Engineer: One tyrosine stands out on this target, a NUDIX hydrolase from Actinomycetes, because both helices of the 66-residue starting minibinder gather around it.

The target sequence is MHEPDAAWRTRFPDLFSETYVAYAGCRTSFTTAAAPDPLVSRLHVVAVTPGGHVVVCRSDQDHRFLPGGTREPGETLLALARRELLEEAGAELVGDLRHVGSHVADSDRPAPYRPHLPHPQAHWSWAVADVRLAGAPTNPDDGETVVEVLTLPPHEATDYLEVHDPVHAAIVRLAGAMGLLAA

The starting binder is PSEEEKRRLRREGRQFDRDYEAEMAEVTRQIGEAEGAGDEERAQALKNKRIILKFMHPPLRKLFVV

In silico complex, binder last:
Amino acid sequence: MHEPDAAWRTRFPDLFSETYVAYAGCRTSFTTAAAPDPLVSRLHVVAVTPGGHVVVCRSDQDHRFLPGGTREPGETLLALARRELLEEAGAELVGDLRHVGSHVADSDRPAPYRPHLPHPQAHWSWAVADVRLAGAPTNPDDGETVVEVLTLPPHEATDYLEVHDPVHAAIVRLAGAMGLLAA
Amino acid sequence: PSEEEKRRLRREGRQFDRDYEAEMAEVTRQIGEAEGAGDEERAQALKNKRIILKFMHPPLRKLFVV
């Protein structure tokens, strides 16, 4: 166990709970430890504007989420964040990412079903990113469409996200508790 | 990969999609039951599982890049 995780687990017990995903043969857990870059296959960001507001998204399926998504082959984490922020939020990344934590998926299968995916372990990471709003989300037509982008003070962002998805809300709270959202 | 390996990967990908859809449908049904019963703790645990299921399943277009 990564030592700071013991304290965070006490404050965020649901976030740190383990789950088995039967269709994928994977056990999942959560850690605040740094993720090994080659194992990161997904990234979502707590995007913070200069005024200290958090960017949140709502899809045409009424899902509420922090911008992010699946890593493309050969894509750096910075490039992933930049692409997803433009696609889902119309936001420009400023500077570097600051790690919050990761879900860790441990597969019991002998091989990935796609050769370039991390195996037997993958990380789905969360980070804080400073952003500047630049326009409307670009919304590629081959997926879920973002229909609303809001910038909200952190506690309002968590309330907004928690309506649909307590994990996204918990990540904003965790980032705040780590001092990563201080303006 | 060989053409045979590509066909195998496509078949496994389609089965993976069907299994994902089944598990996602079940968890979505269970969330509705928990909310209808006023069981907020259970609804929250199921919603946590729902996001994990979604994260495990990359978009279809990326499943066929080899």

Analyst: That is target Tyr23, surrounded by binder Phe16, Asp19, Tyr20 and Glu23 from the first helix and Leu53, Met56 and His57 from the second. Nearby, binder Phe55 lies against target Trp124 and Trp126. All structures and binding outcomes here are predictions, with no measurements behind them.

Engineer: Each trial edits the best binder so far, the parent. How does Glu12→Asp stack up against it?

Analyst: Roughly level in predicted binding, so the parent stays. Neither acid makes a lasting target contact from this spot on the first helix, which probably explains why the shortening goes unnoticed.

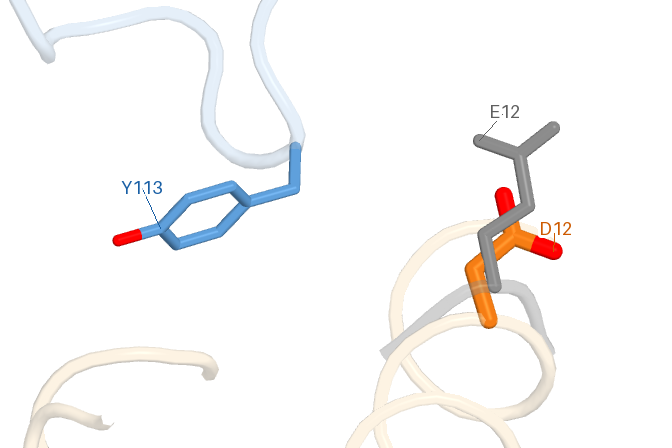
Glu12→Asp is shown with target Tyr113, with the old side chain in gray, the new one in orange and the target's residues in blue. The close-ups each come from a single predicted structure, whose polar contacts are dashed; the text goes by what most predictions agree on, which may be fewer bonds.

Engineer: Should I expect Phe16→Asp, Tyr20→Met and Phe55→Tyr together to leave binding intact, or change it?

Analyst: Expect a change for the worse. Binder Phe16 rests against target Tyr23, Ala24 and Tyr113, whereas aspartate only grazes the surface. The methionine still meets target Tyr23, and the new tyrosine keeps both tryptophan contacts while hydrogen bonding to target His168. Losing the ring at 16 is a plausible cause, but this trial cannot separate the edits.

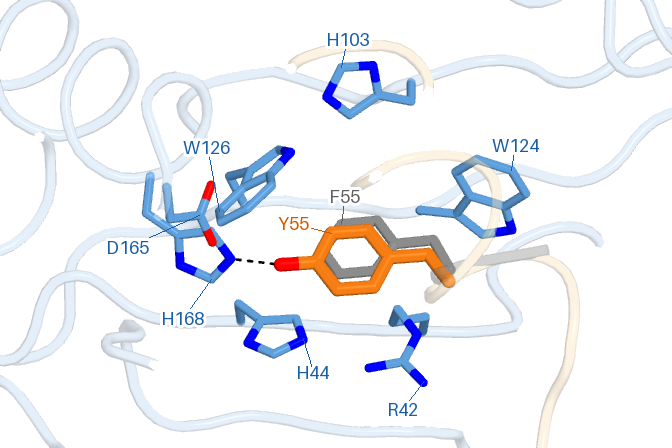
Phe55→Tyr is shown among target Arg42, His44, Trp124, Trp126 and His168.

Engineer: What would you expect Lys62→Pro to do to binding strength, if anything?

Analyst: Probably nothing, by the prediction. The lysine hydrogen bonds to the backbone of target Thr70 and forms a salt bridge with target Glu72, while proline has no stable partner. The lysine also sits near target Arg83, so repulsion may offset those attractions.

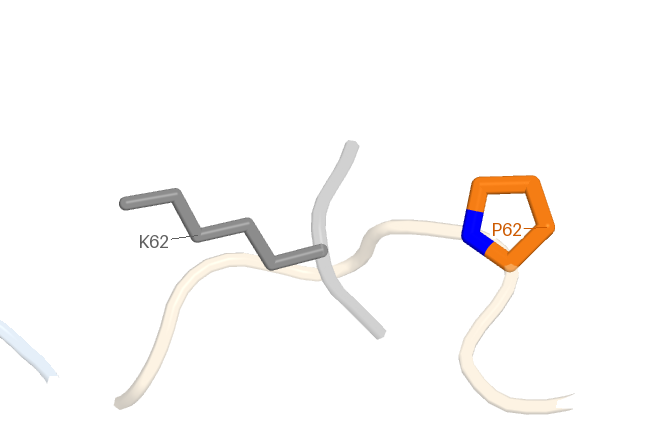
Lys62→Pro is shown with the old binder laid onto the new pose.

Engineer: How does Arg50→Pro compare with the parent?

Analyst: Far behind it in predicted binding. The arginine hydrogen bonds to the backbone of target His164, and with proline the binder cannot be placed reliably. Proline lacks the amide hydrogen a helix needs, so it may disrupt the second helix here.

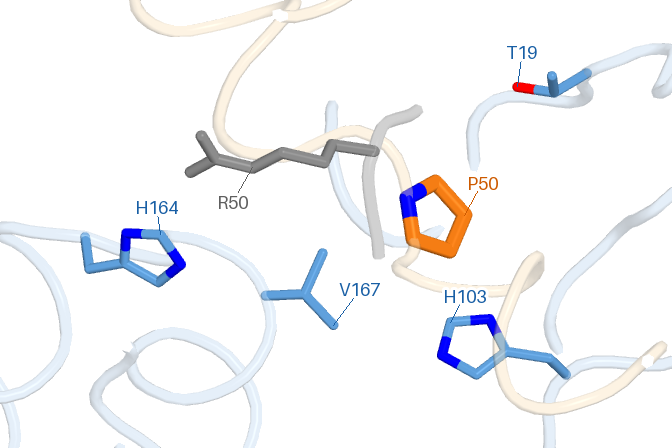
Arg50→Pro is laid onto the parent's pose beside target Thr19, His103, His164 and Val167.

Engineer: Does Leu63→Ile leave binding intact, or change it?

Analyst: It is predicted to leave it intact. Near the end of the second helix, leucine touches target Tyr113 and Arg114, while isoleucine meets Arg114, Pro115 and His116 of the same loop. New hydrogen bonds appear elsewhere without a clear benefit, and the parent stays.

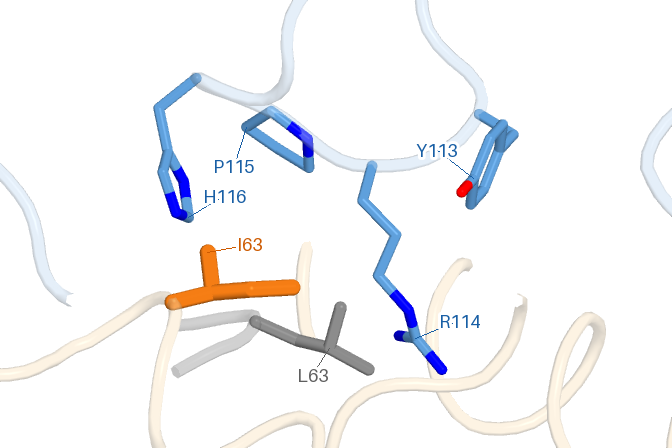
Leu63→Ile is shown beside target Tyr113, Arg114, Pro115 and His116.

Engineer: What would Leu63→Val do to binding strength?

Analyst: Probably nothing, as modelled. The smaller valine gives up target Tyr113 but keeps Arg114 and adds Pro115. This loop seems to accept several hydrophobic shapes.

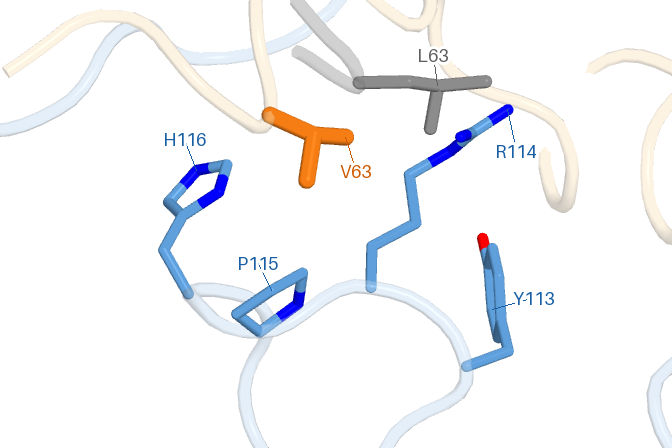
Leu63→Val is shown with target Tyr113 through His116.

Engineer: How does the variant with Asn48→Arg, Ile51→Lys and Leu63→Phe stack up?

Analyst: Ahead in predicted binding, so it becomes the parent. Binder Asn48 touches only target Val167, whereas arginine also reaches target Pro166 and forms a salt bridge with Asp14. The lysine keeps isoleucine's neighbors, adding a salt bridge to target Asp165 and a hydrogen bond to His168. The phenylalanine lies against target Arg114 and His116. Charge pairing may help, but no single edit can take the credit.

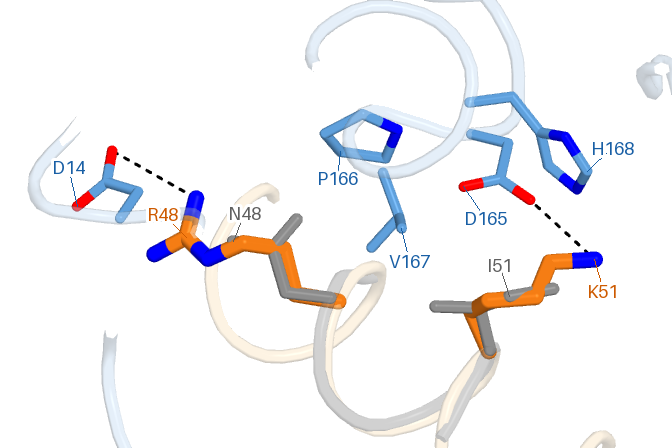
Ile51→Lys and Asn48→Arg are shown with target Asp14, Asp165, Pro166, Val167 and His168.

Engineer: Should I expect Lys47→Asn, Arg50→Glu and Ile52→Pro to preserve binding or alter it?

Analyst: Expect it to become much worse. In the parent, these second-helix residues contact target Pro166, the His164 backbone, and a patch of Thr28, His103 and Trp124, respectively. The variant has no trustworthy placement to compare. Another proline within the helix is suspect, though the charge changes could also contribute.

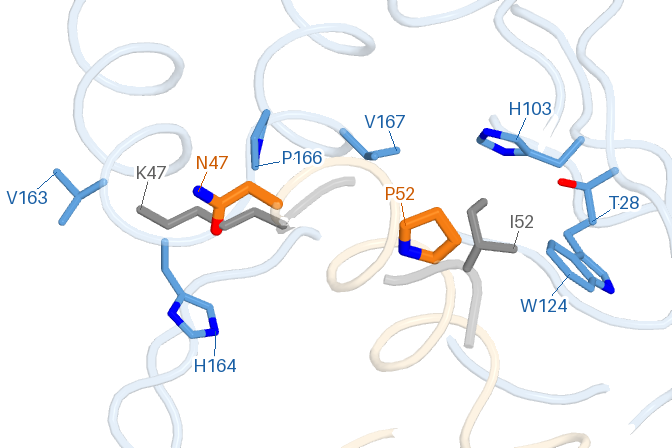
Ile52→Pro and Lys47→Asn are laid onto the parent's pose near target Thr28, His103, Trp124 and Pro166.

Engineer: What do you expect from Phe55→Asp?

Analyst: Much weaker predicted binding. The phenylalanine nestles among target Arg42, His44, Trp124 and Trp126, while aspartate only brushes Arg42, Trp124 and His168. A short, charged group probably cannot fill this aromatic pocket, and stripping away its water is costly.

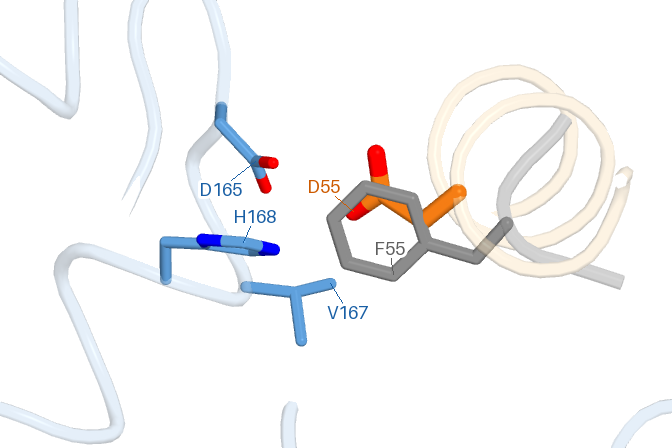
Phe55→Asp is shown near target Asp165, Val167 and His168, with the old binder laid onto the new pose.

Engineer: Where does Lys51→Ile stand against the parent?

Analyst: Ahead in predicted binding, and it is carried forward. The restored isoleucine touches the same target Asp165, Val167 and His168, without the salt bridge or hydrogen bond. Those bonds may not repay the cost of partly burying lysine. The earlier gain therefore seems to come from binder Arg48, Phe63 or both, which remain in the parent.

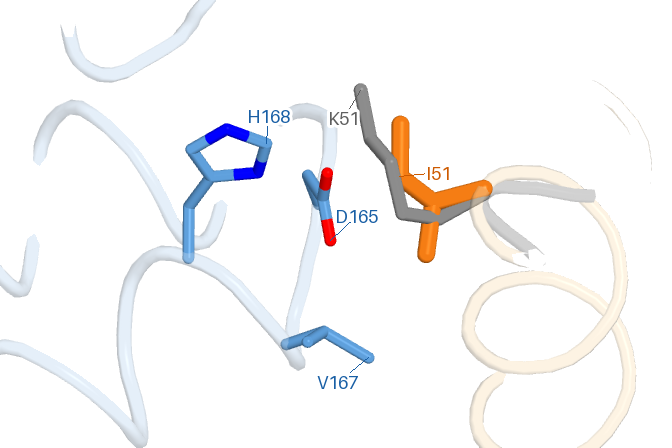
Lys51→Ile is shown against target Asp165, Val167 and His168.

Engineer: Would Phe55→Glu leave binding as it is, or change it?

Analyst: Change it for the worse, the prediction says. Glutamate hydrogen bonds to target His168 and, through its backbone, to target Arg42. However, it loses the ring's contacts with both tryptophans and brings a negative charge near target Asp165. Polar bonds appear to be a poor substitute for filling this pocket.

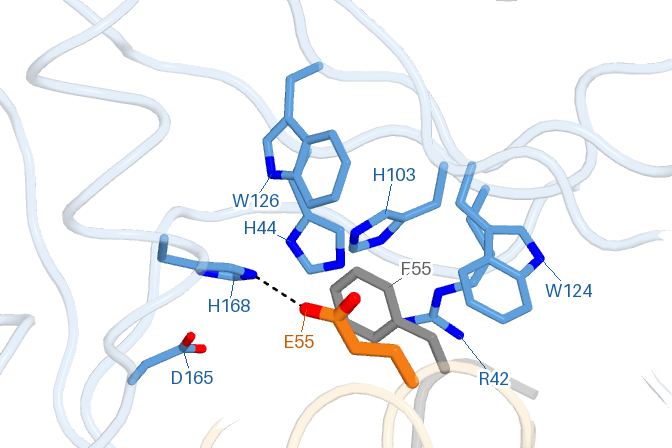
Phe55→Glu is shown among target Arg42, Trp124, Trp126, Asp165 and His168.

Engineer: What effect, if any, should Arg50→Leu have on binding?

Analyst: It probably weakens it, as modelled. In this parent, arginine hydrogen bonds to both the backbone and side chain of target His164. Leucine's side chain can do neither and finds no lasting contact. The binder shifts, and its Arg48 leaves target Pro166 and Val167. Since leucine suits helices, the loss suggests that the polar contacts themselves matter.

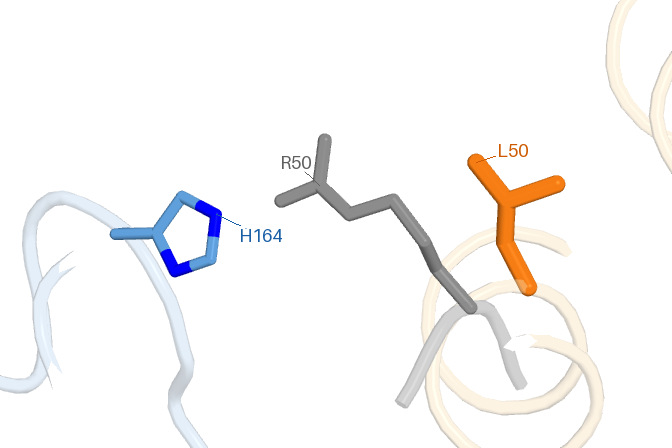
Arg50→Leu is shown beside target His164.

Engineer: How does Pro58→Arg stack up against the parent?

Analyst: Far ahead in predicted binding, making it the new parent. Proline touches target Arg114, whereas arginine lies against target His63, hydrogen bonds to it and forms a salt bridge with Glu144. The binder shifts, with its Arg48 gaining target Pro13 and Ser17 and its Phe16 leaving target Tyr113. A long, positive side chain seems well matched to this acidic, polar spot, though removing proline may also let the backbone settle differently.

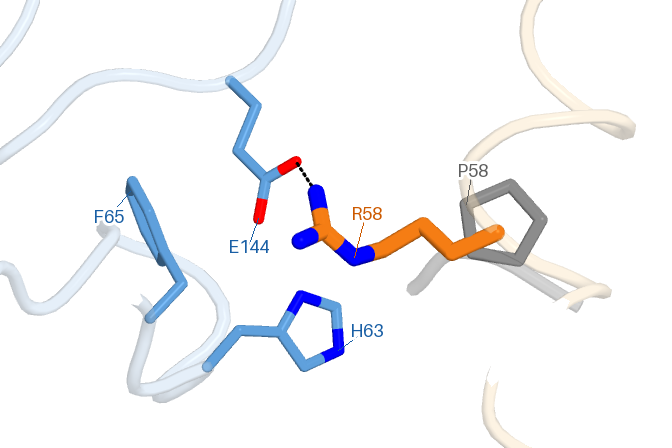
Pro58→Arg is shown with target His63, Phe65 and Glu144, with the old binder laid onto the new pose.

Engineer: Should I expect Phe63→Met to leave binding intact, or change it?

Analyst: Expect it to stay intact, so the parent keeps phenylalanine. The ring now touches target Thr70, Tyr113, Arg114 and Leu117. Methionine keeps the first two and the hydrogen bond from its own backbone to target Arg114, which fits the tolerance already seen here.

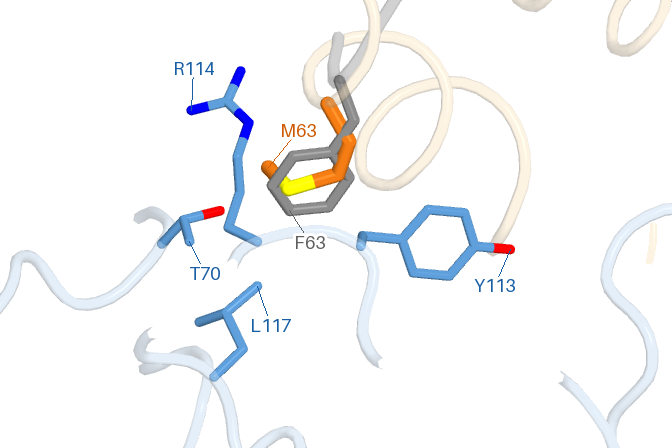
Phe63→Met is shown with target Thr70, Tyr113, Arg114 and Leu117.

Engineer: What would Glu23→Tyr, Phe55→Ser and Arg58→Val together do to binding strength?

Analyst: Probably weaken it greatly, by the prediction. The new tyrosine loses glutamate's hydrogen bonds to the backbone of target Ala22 and Tyr23. Serine touches target Asp165 and Val167 but misses the tryptophans. Valine still meets target His63, without the hydrogen bond or the salt bridge to Glu144. The binder also shifts, and the blame cannot be divided among the edits.

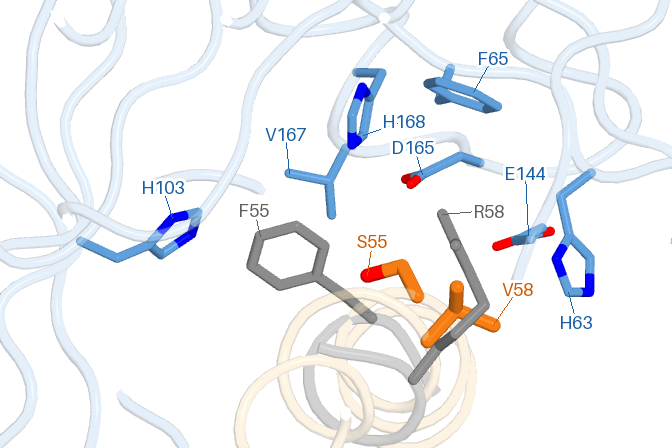
Phe55→Ser and Arg58→Val are shown with target His63, His103, Glu144, Asp165 and Val167.

Engineer: How does Pro59→Tyr compare with the parent?

Analyst: Roughly level in predicted binding, so it is not kept. Tyrosine retains proline's contacts with target Arg42 and Trp124, adding His44 and a hydrogen bond to His168. Meanwhile binder Met56 loses target Val21 and Cys26, so gains and losses may cancel.

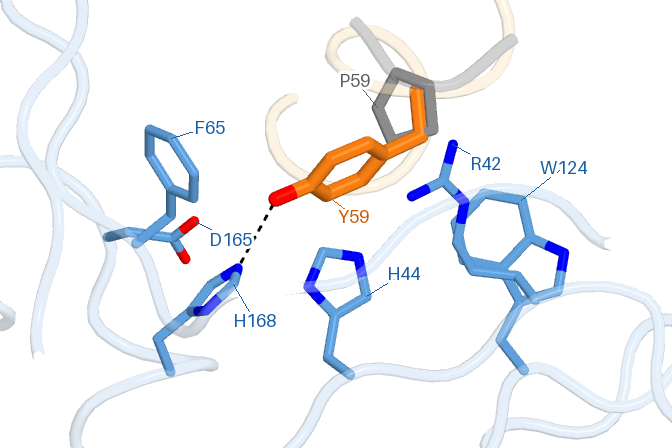
Pro59→Tyr is shown among target Arg42, His44, Trp124 and His168.

Engineer: Does Phe16→Ser preserve binding, or change it?

Analyst: It is predicted to make it much worse. The phenylalanine rests on target Tyr23, while serine hydrogen bonds to target Tyr113 and Arg114 in a shifted pose. Binder Tyr20 also loses target Tyr23. The ring may hold the first helix in place around that tyrosine, consistent with the loss in the trial that put aspartate here.

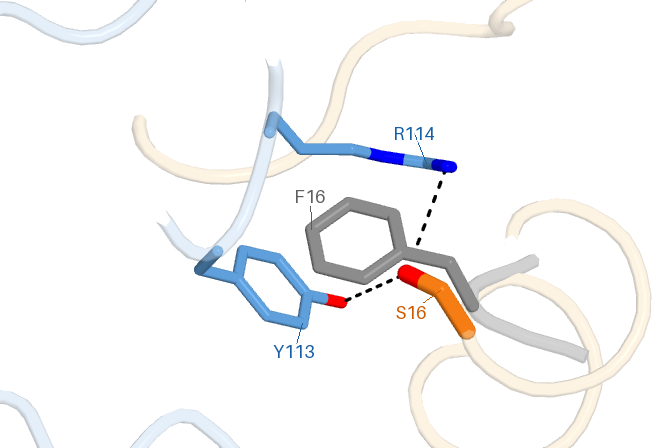
Phe16→Ser is shown near target Tyr113 and Arg114, with the old binder laid onto the new pose.

Engineer: Which design comes out best overall?

Analyst: The one carrying Asn48→Arg, Pro58→Arg and Leu63→Phe. It is predicted to bind far better than the start, and its interface is modelled with confidence.

Its sequence is PSEEEKRRLRREGRQFDRDYEAEMAEVTRQIGEAEGAGDEERAQALKRKRIILKFMHRPLRKFFVV

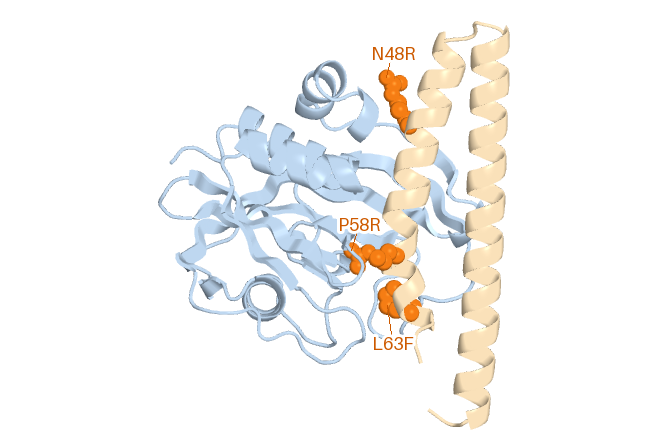
The final complex has the target in pale blue and the binder in pale orange, with side chains that differ from the start as orange spheres.

Engineer: So what does this target want from a binder?

Analyst: The predictions favor two aromatic anchors: binder Phe16 against target Tyr23, and binder Phe55 in the pocket lined by target His103, Trp124 and Trp126. They also favor arginine at binder 58, reaching target His63 and Glu144, and hydrophobic isoleucine over lysine at binder 51. Binder Arg48 pairs with target Asp14, though its own contribution is not isolated. Binder Arg50 is preferred to leucine or proline in the earlier pose, although it has no steady contact in the final one.

There is more freedom at binder 12, 59 and 62, and among hydrophobic residues at 63. The predictions argue against small or acidic replacements for the anchors, against proline in the helix around binder 50, and against giving up hydrophobic packing just to gain a hydrogen bond.